The target is endoplasmic reticulum resident protein 27 from Sauria, or possibly one domain of it: MRSSILWGFYVMFFVGYAEEVSTSEGTVKGPRKPVLLEDVAATEAFINAAEVVVVGFFKDSERPEVSEFLIMVQNIPEVPFAIANGSQVLSHYNVTRNTISLFRMVDNKRQDVEIEDIKGLDANKLSRFVRANELRWVTEYNPMTAVGLFDSVVETHLLLLTNKSSPMHTEMMNKYREAAKLFQGKLLFILVDILAKGNDRVMSYFHLKKSQLPALAAYHTPDEEQEVLSLDDISVEIIKEFCDGFLQKLQAKEKLKTEDKVLKEEL

The starting binder is a nanobody of 114 residues: QVQLQESGGGLVQAGGSLRLSCAASGSDGPIDNMGWYRQAPGKQREFVAISFEDSTIYAGSVKGRFTISRDNAKNTVYLQMNSLEPEDTAVYYCNVIDLIRRYWGQGTQVTVSA

Predicted complex (target, then binder):
């Protein structure tokens, strides 16, 4: 009886807050509650509105998993969160169990955690799932983001090796991010801060010295093809030209392999 | 160059257990990301579990039955597989991420009979 009353009040409280969808009035605070998504059109709009979003697809809003999701929302203010519970929405997204989904623009991917057991799931585990799969137009490299970077179907990485304390860093990141949008689904753009623990080993891998930074390194994970470019100045045009050249190199290599295989089979 | 040595696969009856291990050698420093993927016949390779720093992530299909662990002194990752089902039959691949490089083991066959 007591838990039924608390649950009812709890549900009404969150529904009331979620009804103010997308009306945040330019404050630093941003909403600490998820957006309530009531139909497929609203859900698609939400997914397409940011680089990374997280949607809780809940058939049963009274489960403890919903509470853990709400705790995670408070812990990750930089990611937009939503709840969808309409049967039409759940069917459209092929949800048969309570599911937490991360959607990201950079590779057009959806990553899921299905909720089946309340004992093993907590807000910290959910937060680690989000952090590991949070790929953006530019993703900063660390051991957690490396999980998502290597799980992406995009097998070509562009690394910008730099010192984040540089006074030009903000302008450089603006150009790097702008260029990344031209290569959606083709390259993952990665920021490597050489001062972060262990990241200086990346310079050794590419045979780079600190005096050559900032530098771009293109890398194709399956065959370890690479190109390096030390930068005097950064522009979208320079980045685009470097990436296009590397992608063309990979395409030419694949064409030669196919032609050589066909020739050997005919002989 | 990182080299991976896998062991522990084999044939087991449904409801049984196996423990896979994968030892990594040849890294210039600590390896932060170690994990397991699997590929059933005619299917795409799928994620099973990964251990990084003090964190673990599991695929939903194995949660509660499989446990990933590691011995950092030996650069070795383990997969304890309990309550095995015929659907767990696959080649299991060790996976290591060392900075910007991903390495795969040769795979070890796990077969779960009814």
């Amino acid at each position: 009886m007591r838990s039924s009353i608390l649950w009812g009040f709890y549900v009404m409280f969150f529904v009331g807050y979620a009804e103010e969808v997308s009306t945040s009035e330019g404050t630093v605070k941003g909403p600490r509650k998820p957006v309530l998504l009531e139909d497929v059109a609203a859900t698609e709009a939400f997914i397409n509105a940011a680089e990374v979003v997280v949607v809780g697809f809940f058939k049963d809003s009274e489960r403890p998993e919903v509470s853990e999701f709400l705790i995670m929302v408070q812990n990750i203010p930089e990611v937009p969160f939503a709840i969808a519970n309409g049967s039409q929405v759940l069917s459209h997204y092929n949800v048969t169990r309570n599911t937490i989904s991360l959607f990201r623009m950079v590779d057009n991917k959806r990553q899921d955690v299905e909720i089946e057991d309340i004992k093993g799931l907590d807000a910290n585990k959910l937060s680690r799932f989000v952090r590991a799969n949070e790929l953006r137009w530019v993703t900063e490299y660390n051991p957690m983001t490396a999980v998502g970077l290597f799980d992406s179907v995009v097998e070509t990485h562009l690394l910008l090796l730099t010192n984040k304390s540089s006074p030009m860093h903000t302008e450089m990141m603006n150009k790097y991010r702008e260029a990344a949008k031209l290569f959606q689904g083709k390259l993952l753009f990665i920021l490597v801060d050489i001062l972060a623990k262990g990241n200086d080993r990346v310079m050794s891998y590419f045979h780079l010295k600190k005096s050559q930074l900032p530098a771009l390194a293109a890398y194709h994970t399956p065959d370890e093809e690479q190109e390096v470019l030390s930068l005097d100045d950064i522009s979208v045009e320079i980045i685009k030209e470097f990436c296009d050249g590397f992608l063309q190199k990979l395409q030419a290599k694949e064409k030669l392999k196919t032609e050589d295989k066909v020739l050997k089979e005919e002989l | 160059q990182v080299q991976l040595q896998e062991s522990g696969g084999g044939l087991v009856q449904a409801g049984g257990s196996l423990r896979l291990s994968c030892a990594a050698s040849g890294s210039d420093g600590p390896i932060d990301n170690m994990g397991w993927y699997r590929q059933a016949p005619g299917k795409q390779r799928e994620f099973v579990a990964i251990s990084f720093e003090d964190s673990t992530i599991y695929a939903g299909s194995v949660k509660g039955r499989f446990t990933i662990s590691r011995d950092n002194a030996k650069n070795t990752v383990y997969l304890q597989m309990n309550s095995l089902e015929p659907e767990d039959t696959a080649v299991y691949y060790c996976n290591v991420i060392d900075l910007i490089r991903r390495y795969w083991g040769q795979g070890t066959q796990v077969t779960v009979s009814a």

The site is largely helical. It combines nonpolar and aromatic target residues, including P143, M144, V147, F150, V202, Y205 and F206, with charged ones such as R128, D151, R201 and E224. Numbering runs sequentially along each chain rather than by an antibody scheme; here, every residue numbered above 114 is the target's.

All structures and outcomes are computed predictions, with no experimental check. Each mutant is compared with the baseline, the best design up to that point.

## Positions 29 and 97

The binder's G29, in CDR1, grazes target R201, while I97, in CDR3, rests on A146 and F150. What do G29A and I97L do together?

The mutant ranks lower and has no reliable pose. Losing glycine's flexibility or moving isoleucine's branch could disturb the fit, but the pair cannot tell us which.

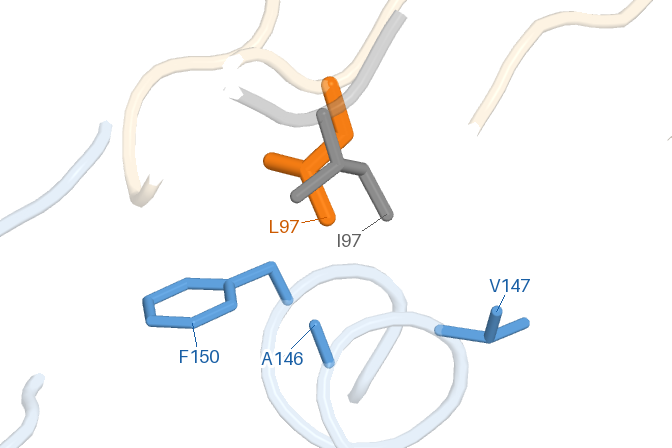
I97L beside target A146, V147 and F150, with the old side chain gray, the new one orange and target residues blue. Each close-up shows one of several predicted models, with close polar atoms joined by dashes; only those that persist from model to model count as bonds in the text.

## Positions 28 and 33

In CDR1, D28 brushes target R201 and N33 hydrogen-bonds to the backbone of P143. How does D28H with N33R fare?

Predicted binding is greatly reduced, and the binder cannot be placed with confidence. Arginine may be too long to replace asparagine's close backbone contact, though D28H could also contribute.

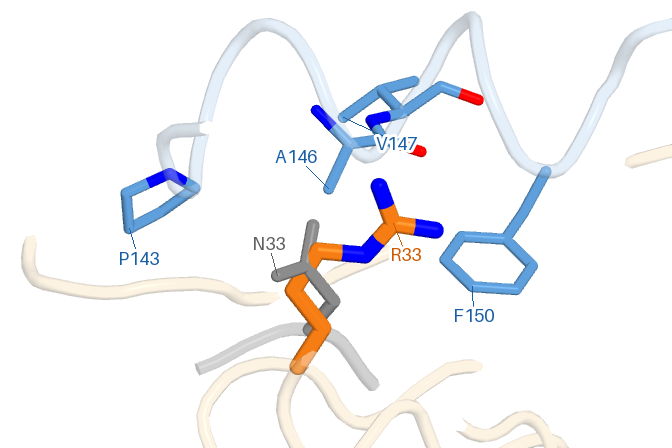
N33R near target P143, A146, V147 and F150.

## Positions 100 and 101

In CDR3, I100 nestles among target V202, Y205, F206 and Y219. R101 lies on Y205 and pairs with E224. What follows from I100W and R101L?

The predicted effect is negative, and the pose is uncertain. Tryptophan may overfill the pocket, while leucine offers E224 no polar partner.

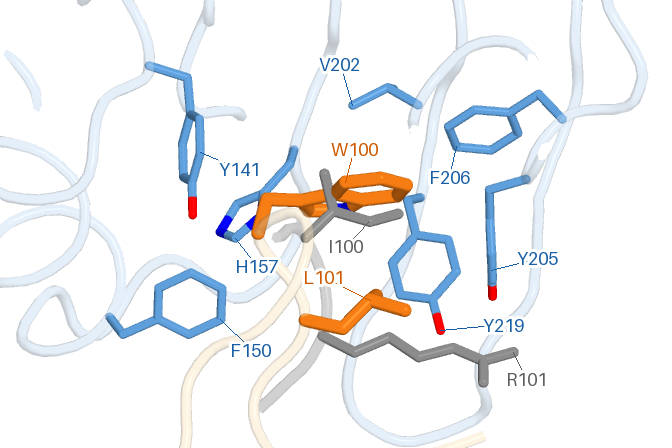
I100W and R101L among target F150, Y205, F206 and Y219.

## Position 98

D98, in CDR3, forms a salt bridge with target R201. What happens when D98N removes the charge?

Predicted binding is essentially unchanged. Asparagine hardly reaches R201, so the bridge seems to add little, perhaps because water competes for both charges. D98 stays.

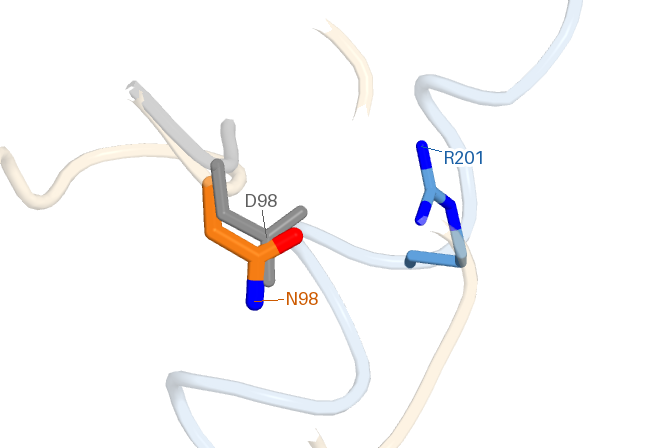
D98N beside target R201.

## Position 55

S55, in CDR2, leans on target R128 and hydrogen-bonds to it. Where does S55G rank?

It ranks higher and becomes the baseline. Glycine scarcely touches R128, but the binder's I57 now packs there, while I50 leaves V147. A more flexible loop may settle against the arginine more comfortably.

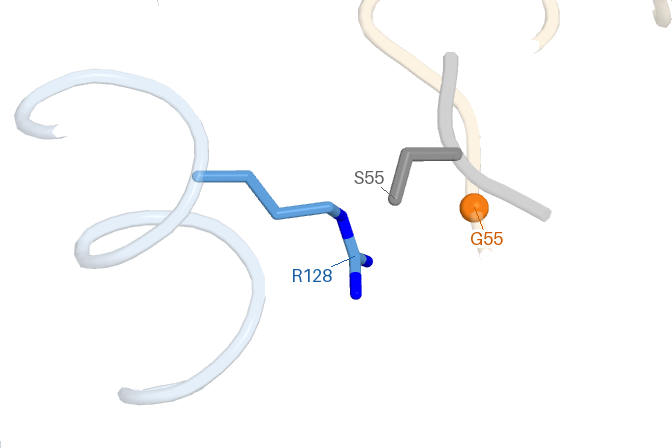
S55G beside target R128.

## Positions 33 and 99

N33 touches target P143 and bonds to its backbone. L99, in CDR3, lies against R201 and makes a backbone hydrogen bond to Y141. What comes of N33D with L99D?

The pair is predicted to be strongly deleterious, with no dependable pose. Aspartate's side chain cannot donate a hydrogen bond as asparagine's can, and either new charge may be costly to bury.

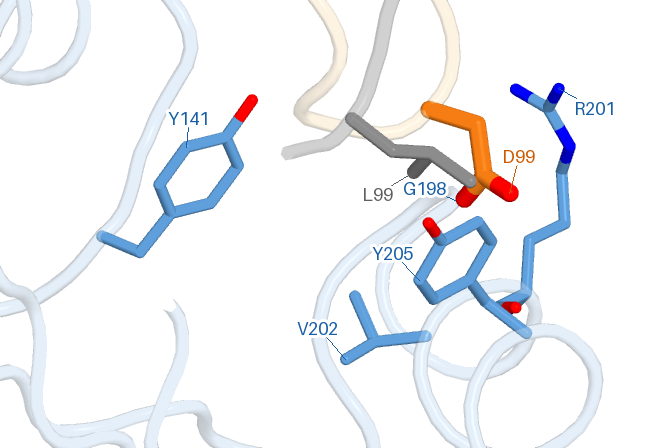
L99D, overlaid on the earlier design's pose, near target Y141, R201 and V202.

## Positions 99 and 102

L99 contacts target Y141 and R201, while R102, also in CDR3, lies on F150 and pairs with D151. How about L99Q with R102L?

This mutant ranks far lower. Q99 touches R201 and V202 and bonds to the backbone of G198, but the Y141 bond is gone. L102 keeps F150 without the salt bridge, and the binder's F52 slips off P143 and V147. These losses plausibly outweigh the gains.

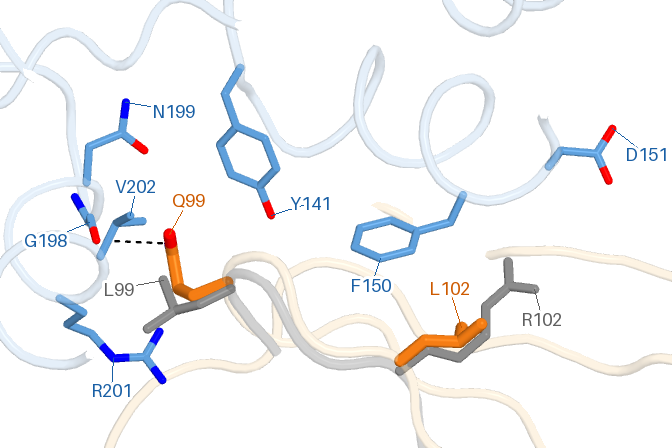
L99Q and R102L near target F150, D151, G198 and R201.

## Positions 52 and 98

F52, in CDR2, covers target P143, M144 and V147, and D98 pairs with R201. What is the effect of F52Y with D98V?

Predicted binding is sharply reduced. Y52 retains only M144, V98 makes no lasting contact, and the binder's D28 loses a bridge to R201. Since D98N was neutral, suspicion falls on tyrosine's hydroxyl meeting a nonpolar patch, although valine could strain CDR3.

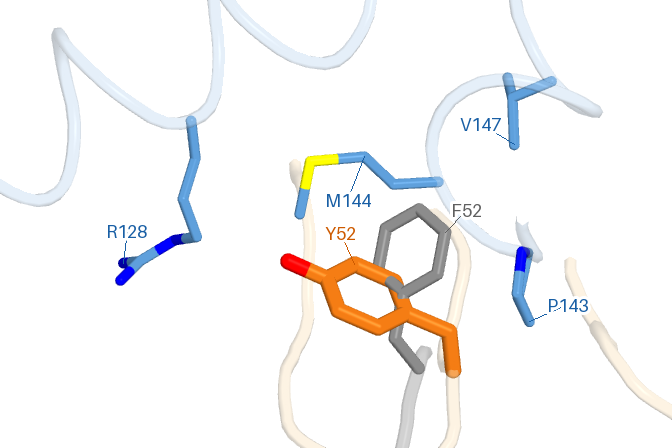
F52Y beside target P143, M144 and V147.

## Position 101

R101 packs and hydrogen-bonds with target Y205 and forms a salt bridge with E224. What does R101H change?

The swap is predicted to be neutral, so R101 remains. Histidine keeps the Y205 packing and hydrogen-bonds to Y219, which may compensate for losing E224.

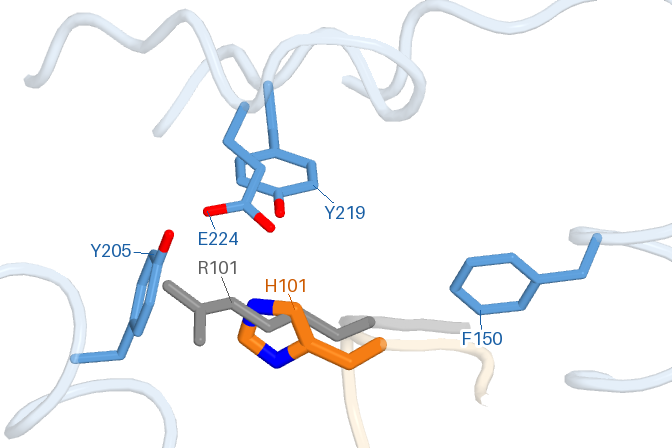
R101H among target Y205, Y219 and E224.

## Position 33

N33 sits against target P143, bonded to its backbone. How does the binder respond to N33G?

The predicted effect is strongly negative. Glycine holds no steady contact, and a new touch between I97 and V147 does not make up for it. This lone swap suggests that asparagine anchors CDR1, consistent with both earlier mutants here.

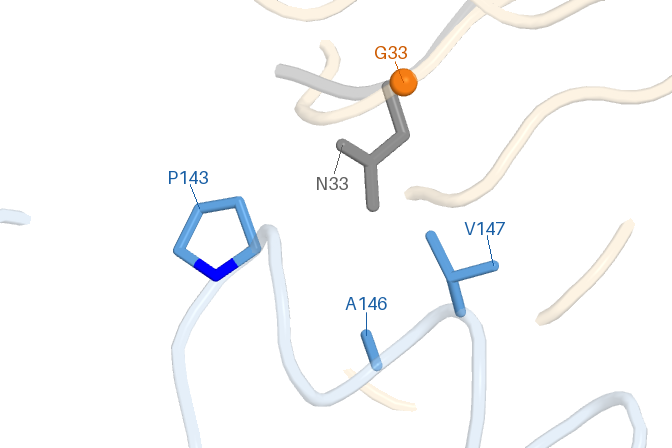
N33G near target P143, A146 and V147.

## Position 53

In the baseline, CDR2's E53 forms a salt bridge with target K197. What does E53S do?

It ranks about level, and E53 is kept. Serine has no stable partner, so this bridge, too, appears dispensable.

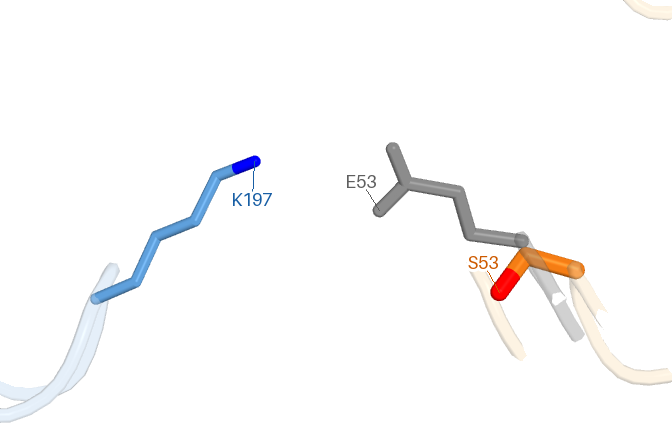
E53S beside target K197.

## Positions 99 and 101

L99 meets target Y141 and R201, and R101 engages Y205 and E224. What do we get from L99A with R101K?

Predicted binding is improved, and both swaps enter the baseline. A99 still touches R201 but drops the Y141 bond, while K101 keeps the E224 bridge and releases Y205. The binder's I100 now reaches Y141. Smaller neighbors may let it seat better, though neither swap can claim the credit alone.

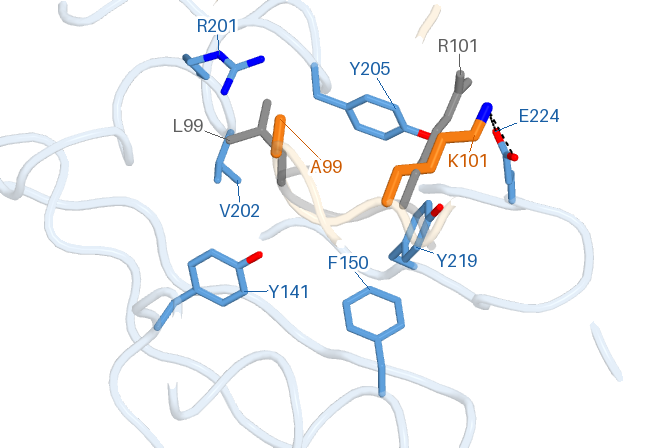
L99A and R101K near target Y141, R201, Y205 and E224.

## Positions 55 and 101

G55 skims target R128, and K101 pairs with E224. Where do G55R and K101T take us?

The mutant ranks much lower. R55 lies on M144, and T101 only grazes its neighbors. The binder also loses contacts from D32 to P143, Y37 to D151 and E53 to K197. Arginine may be unwelcome near R128, and threonine may be too short to be useful.

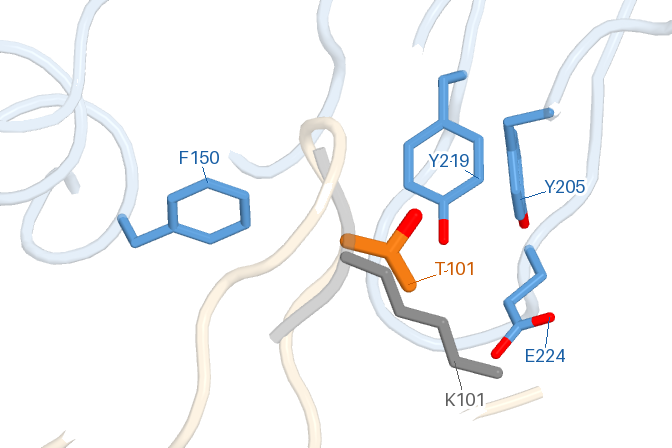
K101T near target F150, Y205, Y219 and E224.

## Positions 29 and 100

G29 makes only glancing contact with target R201. I100 now touches Y141, F150, L159, V202, Y205 and F206. What happens with G29H and I100F?

The pair is predicted to be beneficial and is carried forward. H29 packs against R201 and hydrogen-bonds to it. F100 keeps isoleucine's partners and adds H157, I190 and Y219. A phenyl ring probably fills this aromatic pocket more completely, but the gain belongs to the pair.

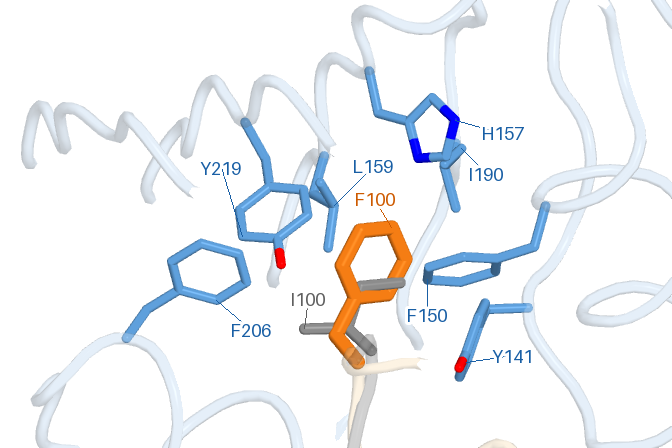
I100F among target Y141, F150, H157, L159, I190, F206 and Y219.

## Positions 52 and 102

F52 spans target P143, M144 and V147. R102 packs on F150, bonds to its backbone and pairs with D151. How do F52Y and R102L behave together?

Predicted binding is heavily reduced, and the pose shifts. Y52 loses V147, L102 keeps only its F150 packing, and the binder's framework residue Y37 parts from D151. Leaving that aspartate without either partner is a likely cost. Both swaps have appeared in much poorer mutants, but never alone.

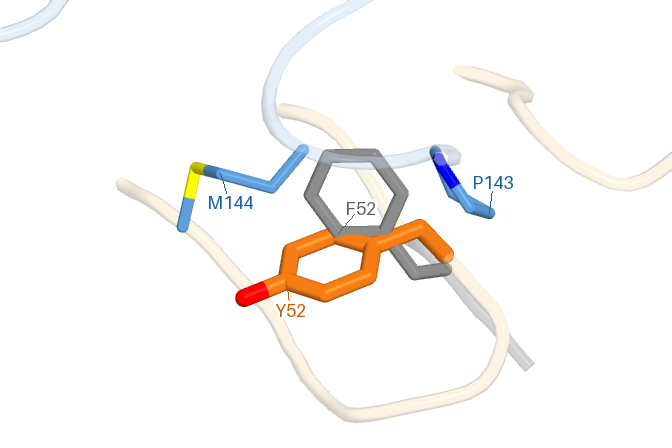
F52Y near target P143 and M144, with the old binder overlaid on the new pose.

## Positions 32 and 101

D32, in CDR1, rests on target P143, while K101 touches Y205 and pairs with E224. What results from D32F with K101S?

The mutant ranks lower, and the baseline stands. F32 adds contact with K197, while S101 keeps only Y205. Unlike histidine, serine finds no replacement for the E224 bridge, which may explain the decline, though F32 could share the blame.

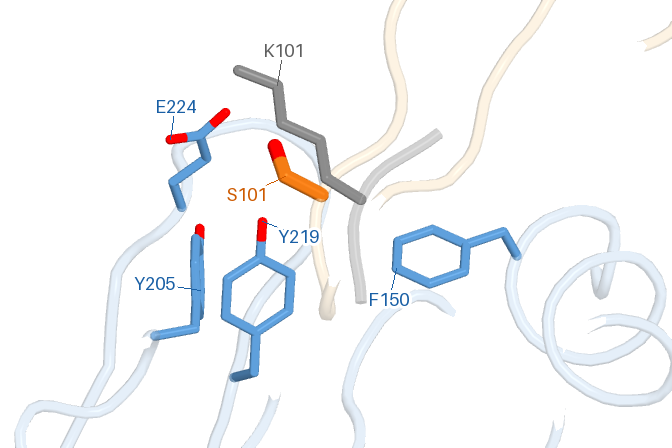
K101S near target F150, Y205, Y219 and E224.

## What this target wants

The best design carries G29H, S55G, L99A, I100F and R101K. It ranks far higher than the start, and its predicted interface is confident: QVQLQESGGGLVQAGGSLRLSCAASGSDHPIDNMGWYRQAPGKQREFVAISFEDGTIYAGSVKGRFTISRDNAKNTVYLQMNSLEPEDTAVYYCNVIDAFKRYWGQGTQVTVSA

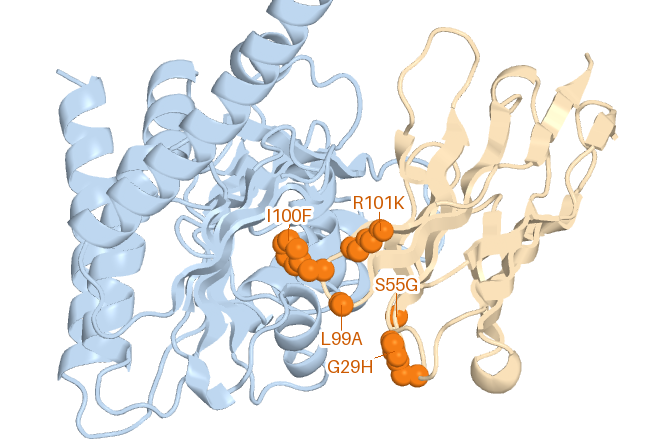
The final complex, target pale blue and binder pale orange, with side chains that differ from the start as orange spheres.

The predictions favor a nonpolar core: binder F100 in the pocket lined by target F150, Y205 and F206, I97 on A146 and F150, and F52 across P143, M144 and V147. Around it, they favor N33 bonding to the backbone of P143, the clearest single requirement, and R102 with Y37 holding D151.

Glycine at 55 is preferred on its own evidence, while H29, A99, F100 and K101 gain support only in pairs. Position 101 seems to suit a side chain that reaches E224 or Y219. The salt bridges from E53 and D98 each look optional.

The predictions argue against replacing N33. More tentatively, since these come from paired swaps, they disfavor tyrosine at 52, arginine at 55, aspartate or glutamine at 99, tryptophan at 100, short or nonpolar side chains at 101, and leucine at 102.